The surface this nanobody covers is mostly helical, with a little strand at one edge, and mixes hydrophobic side chains with acidic ones. It belongs to the Doc (death on curing) toxin of a Campylobacterota bacterium, possibly just one domain of the protein.

Target sequence: MNKIIFSKNATDALLSQASYIYQLTLDVNKADIYLDEMEDYIRNTLRIYPNIGRPAPELGLNIRKLVYKRYSILYRIENIQIEILSIYRENLPNI

Starting nanobody sequence: QVQLQESGGGLVQAGGSLRLSCTYSGQIFGISAIGWFRQAPGKERETVATIRMSGGSTQYADAVKGRFTISRDNAKDTVYLEMNSLKPEDTAVYYCASITRPRRGTEFDNWGQGTQVTVSS

The predicted pose of the binder on its target:
Amino acid sequence: MNKIIFSKNATDALLSQASYIYQLTLDVNKADIYLDEMEDYIRNTLRIYPNIGRPAPELGLNIRKLVYKRYSILYRIENIQIEILSIYRENLPNI
Amino acid sequence: QVQLQESGGGLVQAGGSLRLSCTYSGQIFGISAIGWFRQAPGKERETVATIRMSGGSTQYADAVKGRFTISRDNAKDTVYLEMNSLKPEDTAVYYCASITRPRRGTEFDNWGQGTQVTVSS
């Protein structure tokens, strides 16, 4: 069983993105939905498939990168713990 | 940090109505749910009603279903508890509480100071 912990950096990133969504839409509910969707996806996916993200050794030991809805989620697996290290929007060309 | 401030308590006669307010401030997106709880003297604190911040889904204790309504006013950063058909058994200190996001469990982990509601017969 893997315990999922959000680092301060990851928490700050989530809340900042929610604030940005609110500034864009003026809709508190859209910001709240973003937060619930991201947290639920991360917890449900990584609880079942802890190794689903690609290895990212260029970023550090045991770091993996998971992509969801144009967001990159960096996380580290150690023992029975998964720590969410960073969440950021991909700055990619349009598909 | 999220700060919670209850207001709207007071004395009311049985059968009357009262609206409690829970105003939240600070990191408002750090809240996943808000709930109203109550504690009568000598009794354990009990859940009255809860509302999720996303989507607004609600739950009520059986003792208050059909009489109390929990709602959110996004413009005022406030959650209300509309209490109708009040009974002396509703007399208690009412507390507003919130669940922190990201979740550390399912427990309400941030509490207001409480507001007294007294229902006279």

Every structure and binding change here comes from computer prediction, and none from the bench. Residues are numbered sequentially along each chain, without an antibody numbering scheme. Each candidate carries replacements in the binder and is compared with the baseline, the best design up to that point.

The first candidate combines G55E in CDR2 with R101Y in CDR3. G55 has no lasting contact, while R101 forms salt bridges with the target's D32 and D36 and lies against its L35. The way I see the prediction, the pair is a loss for binding. Y101 still meets L35 and hydrogen-bonds to D36, and E55 finds no partner. Contacts rearrange elsewhere too, with the binder's R72 losing its bridge to the target's D32. I suspect the missing charge at 101, though a new glutamate near an acidic surface could contribute.

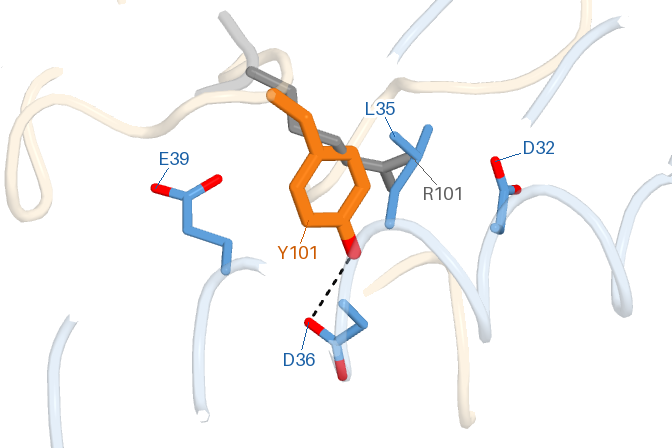
R101Y beside the target's D32, L35, D36 and E39, with the old side chain gray, the new one orange and target residues blue. In every panel, a dashed line is a polar contact in that particular model; some don't hold up in repeat predictions, and the text doesn't count them.

The next candidate pairs F29L in CDR1 with G55H. The binder's F29 rests on the target's A18, S19, Y22, V28, A31 and L35, whereas G55 is free. With both replacements in place, predicted binding falls. L29 retains only A18, S19 and A31, and H55 picks up the target's I33. Leucine probably covers too little of this broad patch, but the two effects cannot be separated.

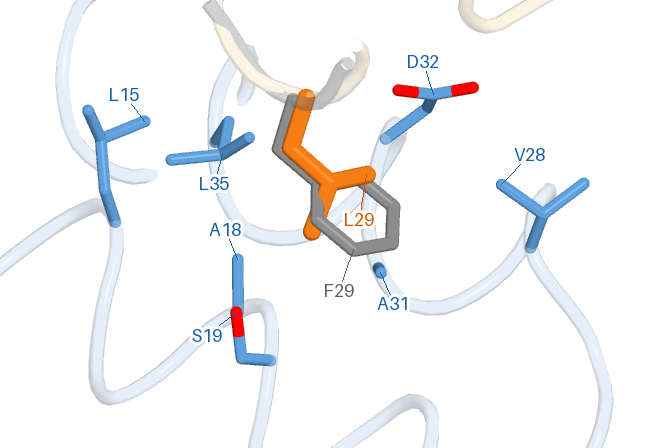
F29L among the target's L15, A18, S19, V28, A31, D32 and L35.

R52H and S54Y come together in CDR2. R52 forms a salt bridge with the target's D36, and S54 hydrogen-bonds to that same aspartate while touching D32 and I33. This variant is expected to show far weaker binding than the baseline. It has no reliable placement on the target, so I cannot read new contacts. Histidine is shorter and mostly uncharged, tyrosine is much bulkier than serine, and either could upset the arrangement around D36.

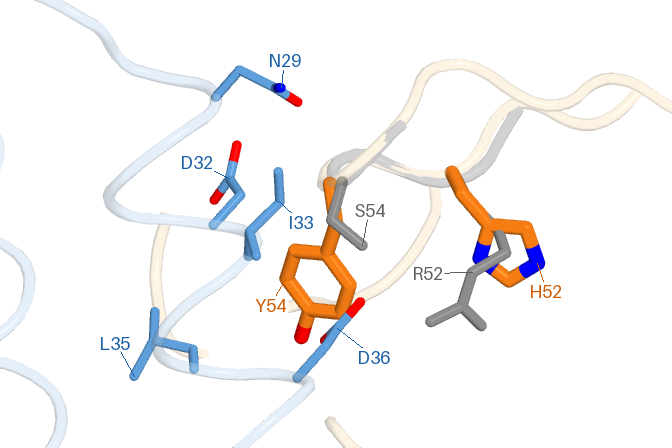
S54Y and R52H laid onto the earlier design's pose, near the target's N29, D32, I33, L35 and D36.

R103W replaces a CDR3 arginine that bridges to the target's E39 and D40, makes backbone hydrogen bonds with E39 and R43, and sits near R43's like charge. Provided W103 is present, the binder's modelled hold loosens sharply. No trustworthy complex emerges. Any relief from repulsion by R43 is apparently outweighed by losing the salt bridges or accommodating a large ring.

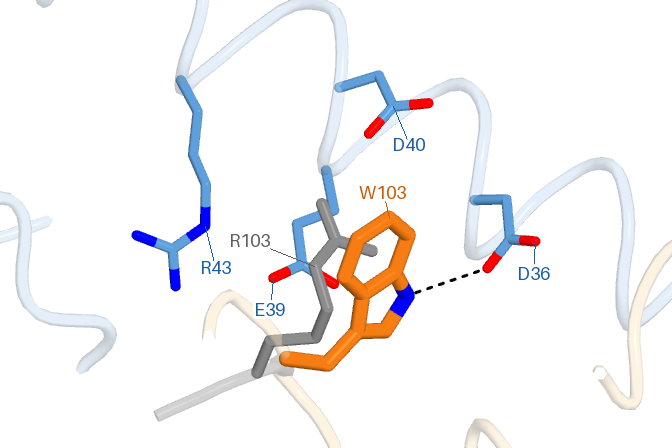
R103W with the target's D36, E39, D40 and R43.

S32T adds a methyl group to a CDR1 serine that only grazes the target's D36. The replacement reduces predicted affinity. T32 makes no persistent contact, and the binder's F29 loses the target's V28. The branched side chain may nudge the loop, but the contacts offer little explanation.

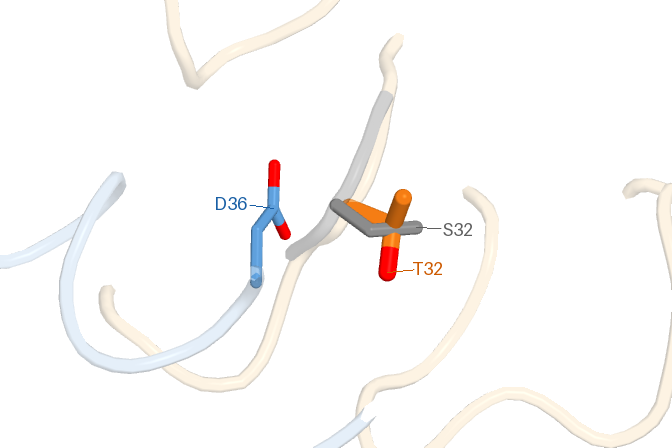
The binder's S32T near the target's D36.

S54R changes the small CDR2 residue that touches the target's D32 and I33 and hydrogen-bonds to D36. Compared with the baseline, it is predicted to reduce affinity greatly. R54 does form salt bridges with D36 and D40, but the pose shifts, and the binder's R52 and R72 lose their own bridges to D36 and D32. The long side chain seems to gain its partners at the expense of the existing fit, so complementary charge alone is not enough.

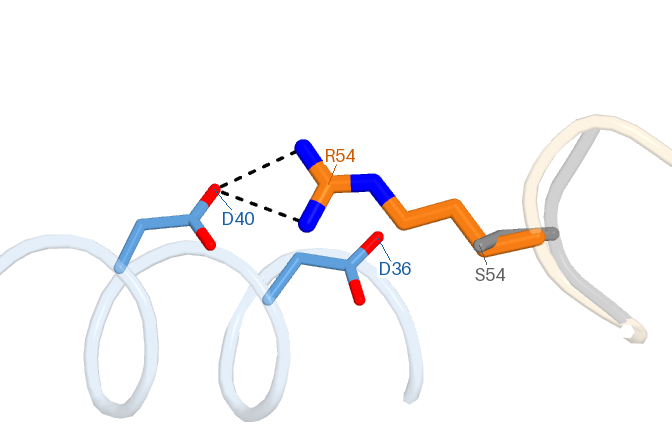
S54R with the target's D36 and D40, the old binder laid onto the new pose.

S54T alters the same serine, nestled against the target's D32, I33 and D36. As I read the prediction, this is a gain for binding. T54 preserves the D36 hydrogen bond and the I33 contact, and adds a hydrogen bond to the backbone of D32. Threonine keeps the hydroxyl with little extra bulk, and its branching may orient that group better. T54 is carried into the baseline.

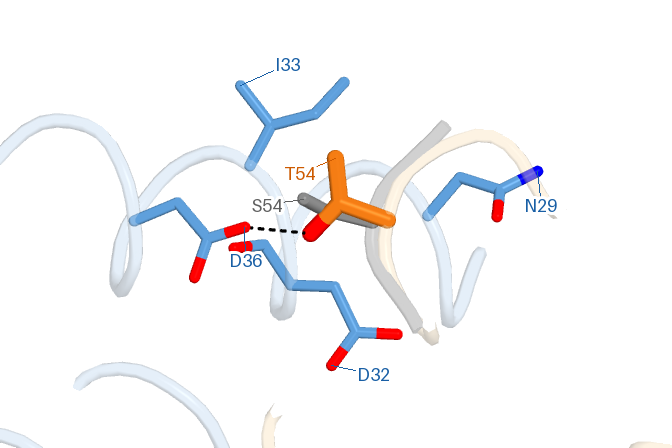
S54T beside the target's N29, D32, I33 and D36.

R52M puts a long, neutral side chain in place of the arginine paired with the target's D36. With M52, computed binding falls. The methionine has no regular partner. The binder's R103 now bridges to D36, and its G55 backbone bonds to the target's N29, but these evidently do not compensate. I infer that position 52 needs charge as well as reach.

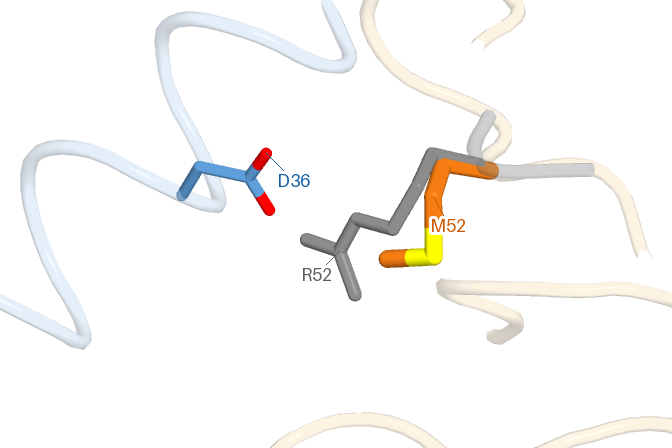
R52M near the target's D36.

R101Q and P102S alter neighbouring CDR3 residues. R101 engages the target's D32, D36 and L35, while P102 sits against its F6, T11 and E39. The variant will presumably bind far more weakly than the baseline, going by the prediction. Its position on the target is unresolved. A positive charge and a nonpolar ring disappear together, so I cannot apportion the damage.

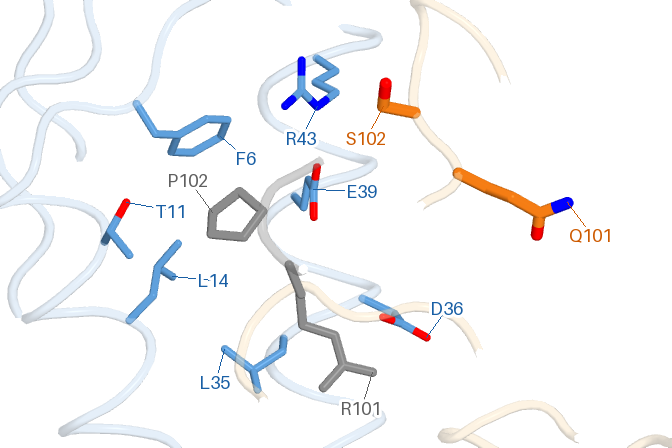
R101Q and P102S laid onto the earlier design's pose, with the target's F6, T11, L14, L35, D36, E39 and R43.

P102Q changes only the proline lying against the target's F6, T11 and E39. Once glutamine is present, the binder's predicted hold loosens severely. Again there is no dependable pose to inspect. A polar amide may be a poor match beside F6, or the loop may miss proline's rigidity.

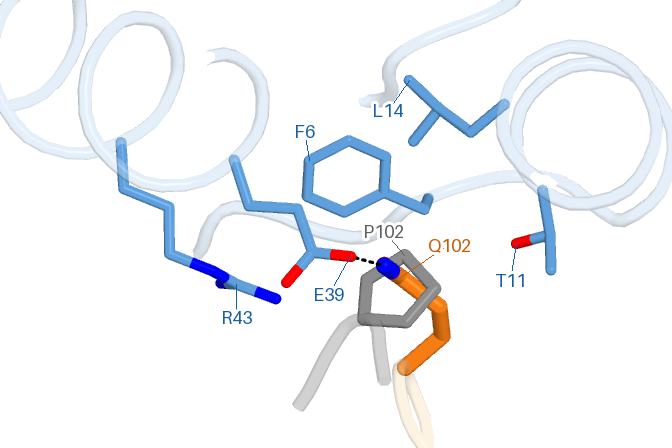
P102Q near the target's F6, T11, L14, E39 and R43.

M53L comes with T54S in CDR2. M53 brushes the target's N29 and D32, and T54 touches I33 and hydrogen-bonds to D36 and the D32 backbone. The combination reduces modelled affinity. L53 is as peripheral as the methionine was, S54 gives up the backbone bond, and the binder's Q27 loses the target's L15. Undoing the earlier threonine gain is the simplest explanation, although leucine may play a part.

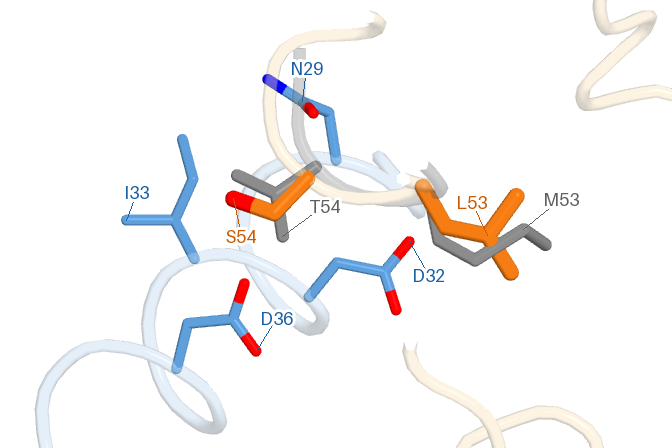
T54S and M53L beside the target's N29, D32, I33 and D36.

F29W enlarges the CDR1 ring, which in this baseline contacts the target's A18, S19, Y22, A31 and L35. It is predicted roughly to preserve affinity. W29 keeps those partners and also reaches V28 and D32. The patch appears to accept either aromatic ring, with no clear reward for the extra area, so F29 stays.

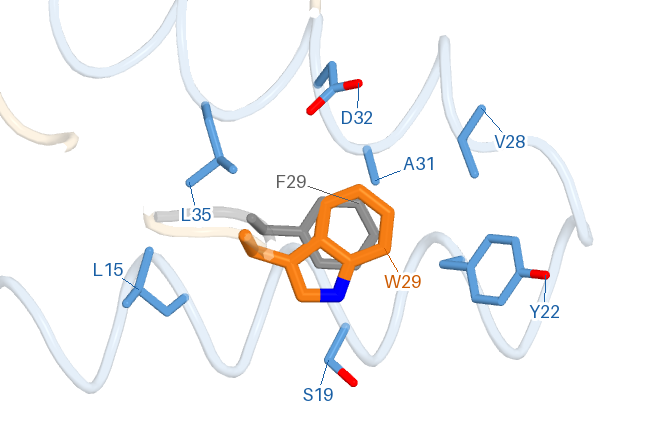
F29W among the target's L15, S19, Y22, V28, A31, D32 and L35.

P102F and G105W both bring aromatic rings into CDR3. P102 contacts the target's F6, T11 and E39, and G105 has no consistent partner. To my eye, the computed result is a gain for binding. F102 keeps F6 and E39, trades T11 for L14 and L35, and makes a backbone hydrogen bond to E39, which the binder's R103 gives up. W105 makes no stable contact. Elsewhere, the binder's G55 backbone bonds to the target's N29, and its R104 settles against the target's K3 despite their like charges. Better filling of a hydrophobic recess by F102 is my preferred explanation, but W105 could be shaping the loop, and neither is tested alone. Both enter the baseline.

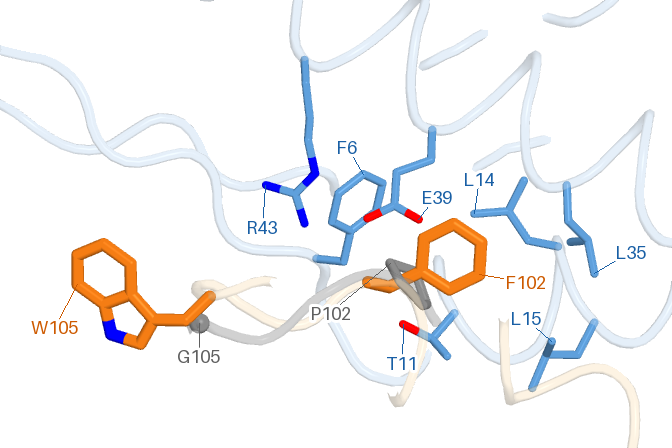
P102F and G105W with the target's F6, T11, L14, L15, L35, E39 and R43.

G55W replaces the CDR2 glycine whose backbone now hydrogen-bonds to the target's N29. With tryptophan there, predicted binding stays about level. W55 retains that bond and leans on the target's N29 and I33. There is seemingly room at this edge but little to gain by filling it, and the baseline keeps glycine.

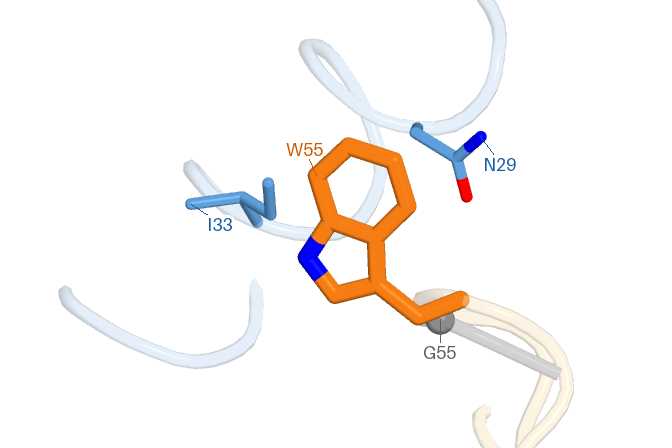
G55W beside the target's N29 and I33.

F102N exchanges the ring lying against the target's F6, L14, L35 and E39 for a small amide. This variant is expected to bind far more weakly than the baseline. No convincing arrangement of the two proteins is found. With proline and phenylalanine both accommodated, and glutamine and asparagine both costly, nonpolar contact looks more important here than proline's rigidity.

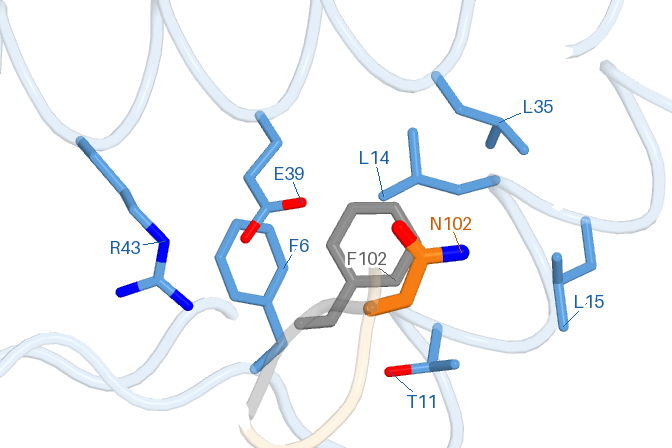
F102N near the target's F6, T11, L14, L15, L35, E39 and R43.

R101N shortens and neutralises the residue that bridges the target's D32 and D36 and touches L35. With N101 present, the modelled hold loosens drastically. The binder cannot be placed with any certainty. This isolates position 101, and suggests that its length and charge matter, in keeping with the earlier candidates carrying tyrosine or glutamine there.

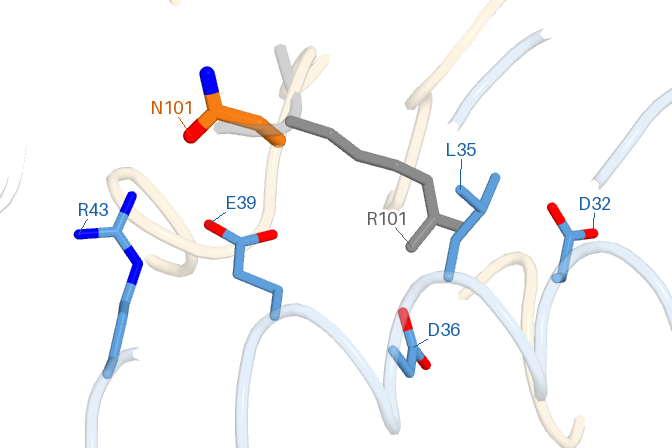
R101N laid onto the earlier design's pose, with the target's D32, L35, D36, E39 and R43.

Q27P in CDR1 is paired with G55S. Q27 skims the target's L15, and the G55 backbone bonds to the target's N29. Together the replacements greatly reduce predicted affinity. Neither new residue keeps a regular contact, yet such small losses hardly explain so large a drop. Since position 55 tolerates tryptophan, I suspect proline distorts CDR1, but serine is not cleared.

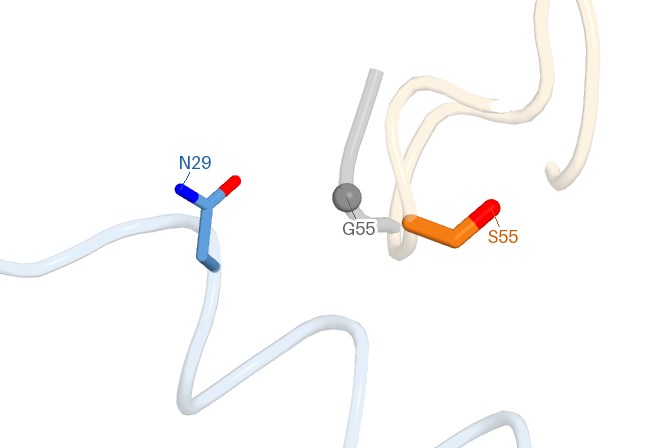
G55S near the target's N29.

The best design overall carries S54T, P102F and G105W. It is predicted to bind far better than the starting nanobody, with a confidently modelled interface.

Final sequence: QVQLQESGGGLVQAGGSLRLSCTYSGQIFGISAIGWFRQAPGKERETVATIRMTGGSTQYADAVKGRFTISRDNAKDTVYLEMNSLKPEDTAVYYCASITRFRRWTEFDNWGQGTQVTVSS

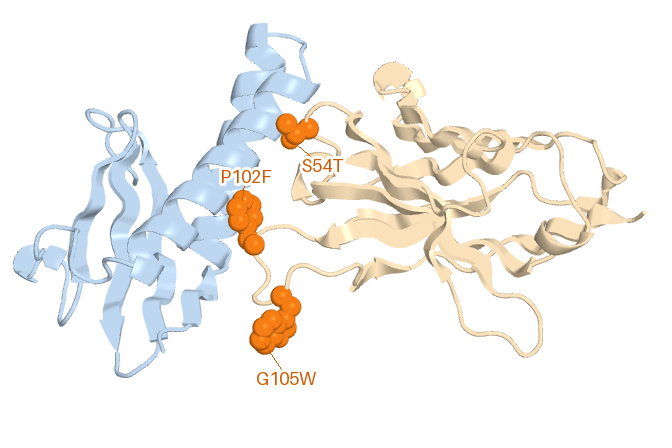
The whole final complex, with the target pale blue, the binder pale orange and side chains that differ from the start as orange spheres.

For this target, the predictions favor positive charge over the acidic helix face, flanked by hydrophobic contacts. The binder's R101 spans the target's D32 and D36, supported by R52 at D36 and framework R72 at D32. R103 is also worth keeping, although its clearest final contact is a backbone bond to the target's R43. Binder position 54 does best with threonine, small enough to fit while hydrogen-bonding to D36 and the D32 backbone.

On one flank, the predictions favor an aromatic residue at binder position 29, covering the target's A18, S19, Y22 and A31. On the other, they favor a nonpolar residue at 102, with phenylalanine against the target's F6, L14 and L35 in the best design, accompanied by W105, whose own contribution is unknown. They argue against neutral replacements for R52, R101 or R103, polar side chains at 102, long or bulky ones at 54, and threonine at the binder's 32. Extra contact area alone, as with tryptophan at 29 or 55, brings no clear predicted benefit.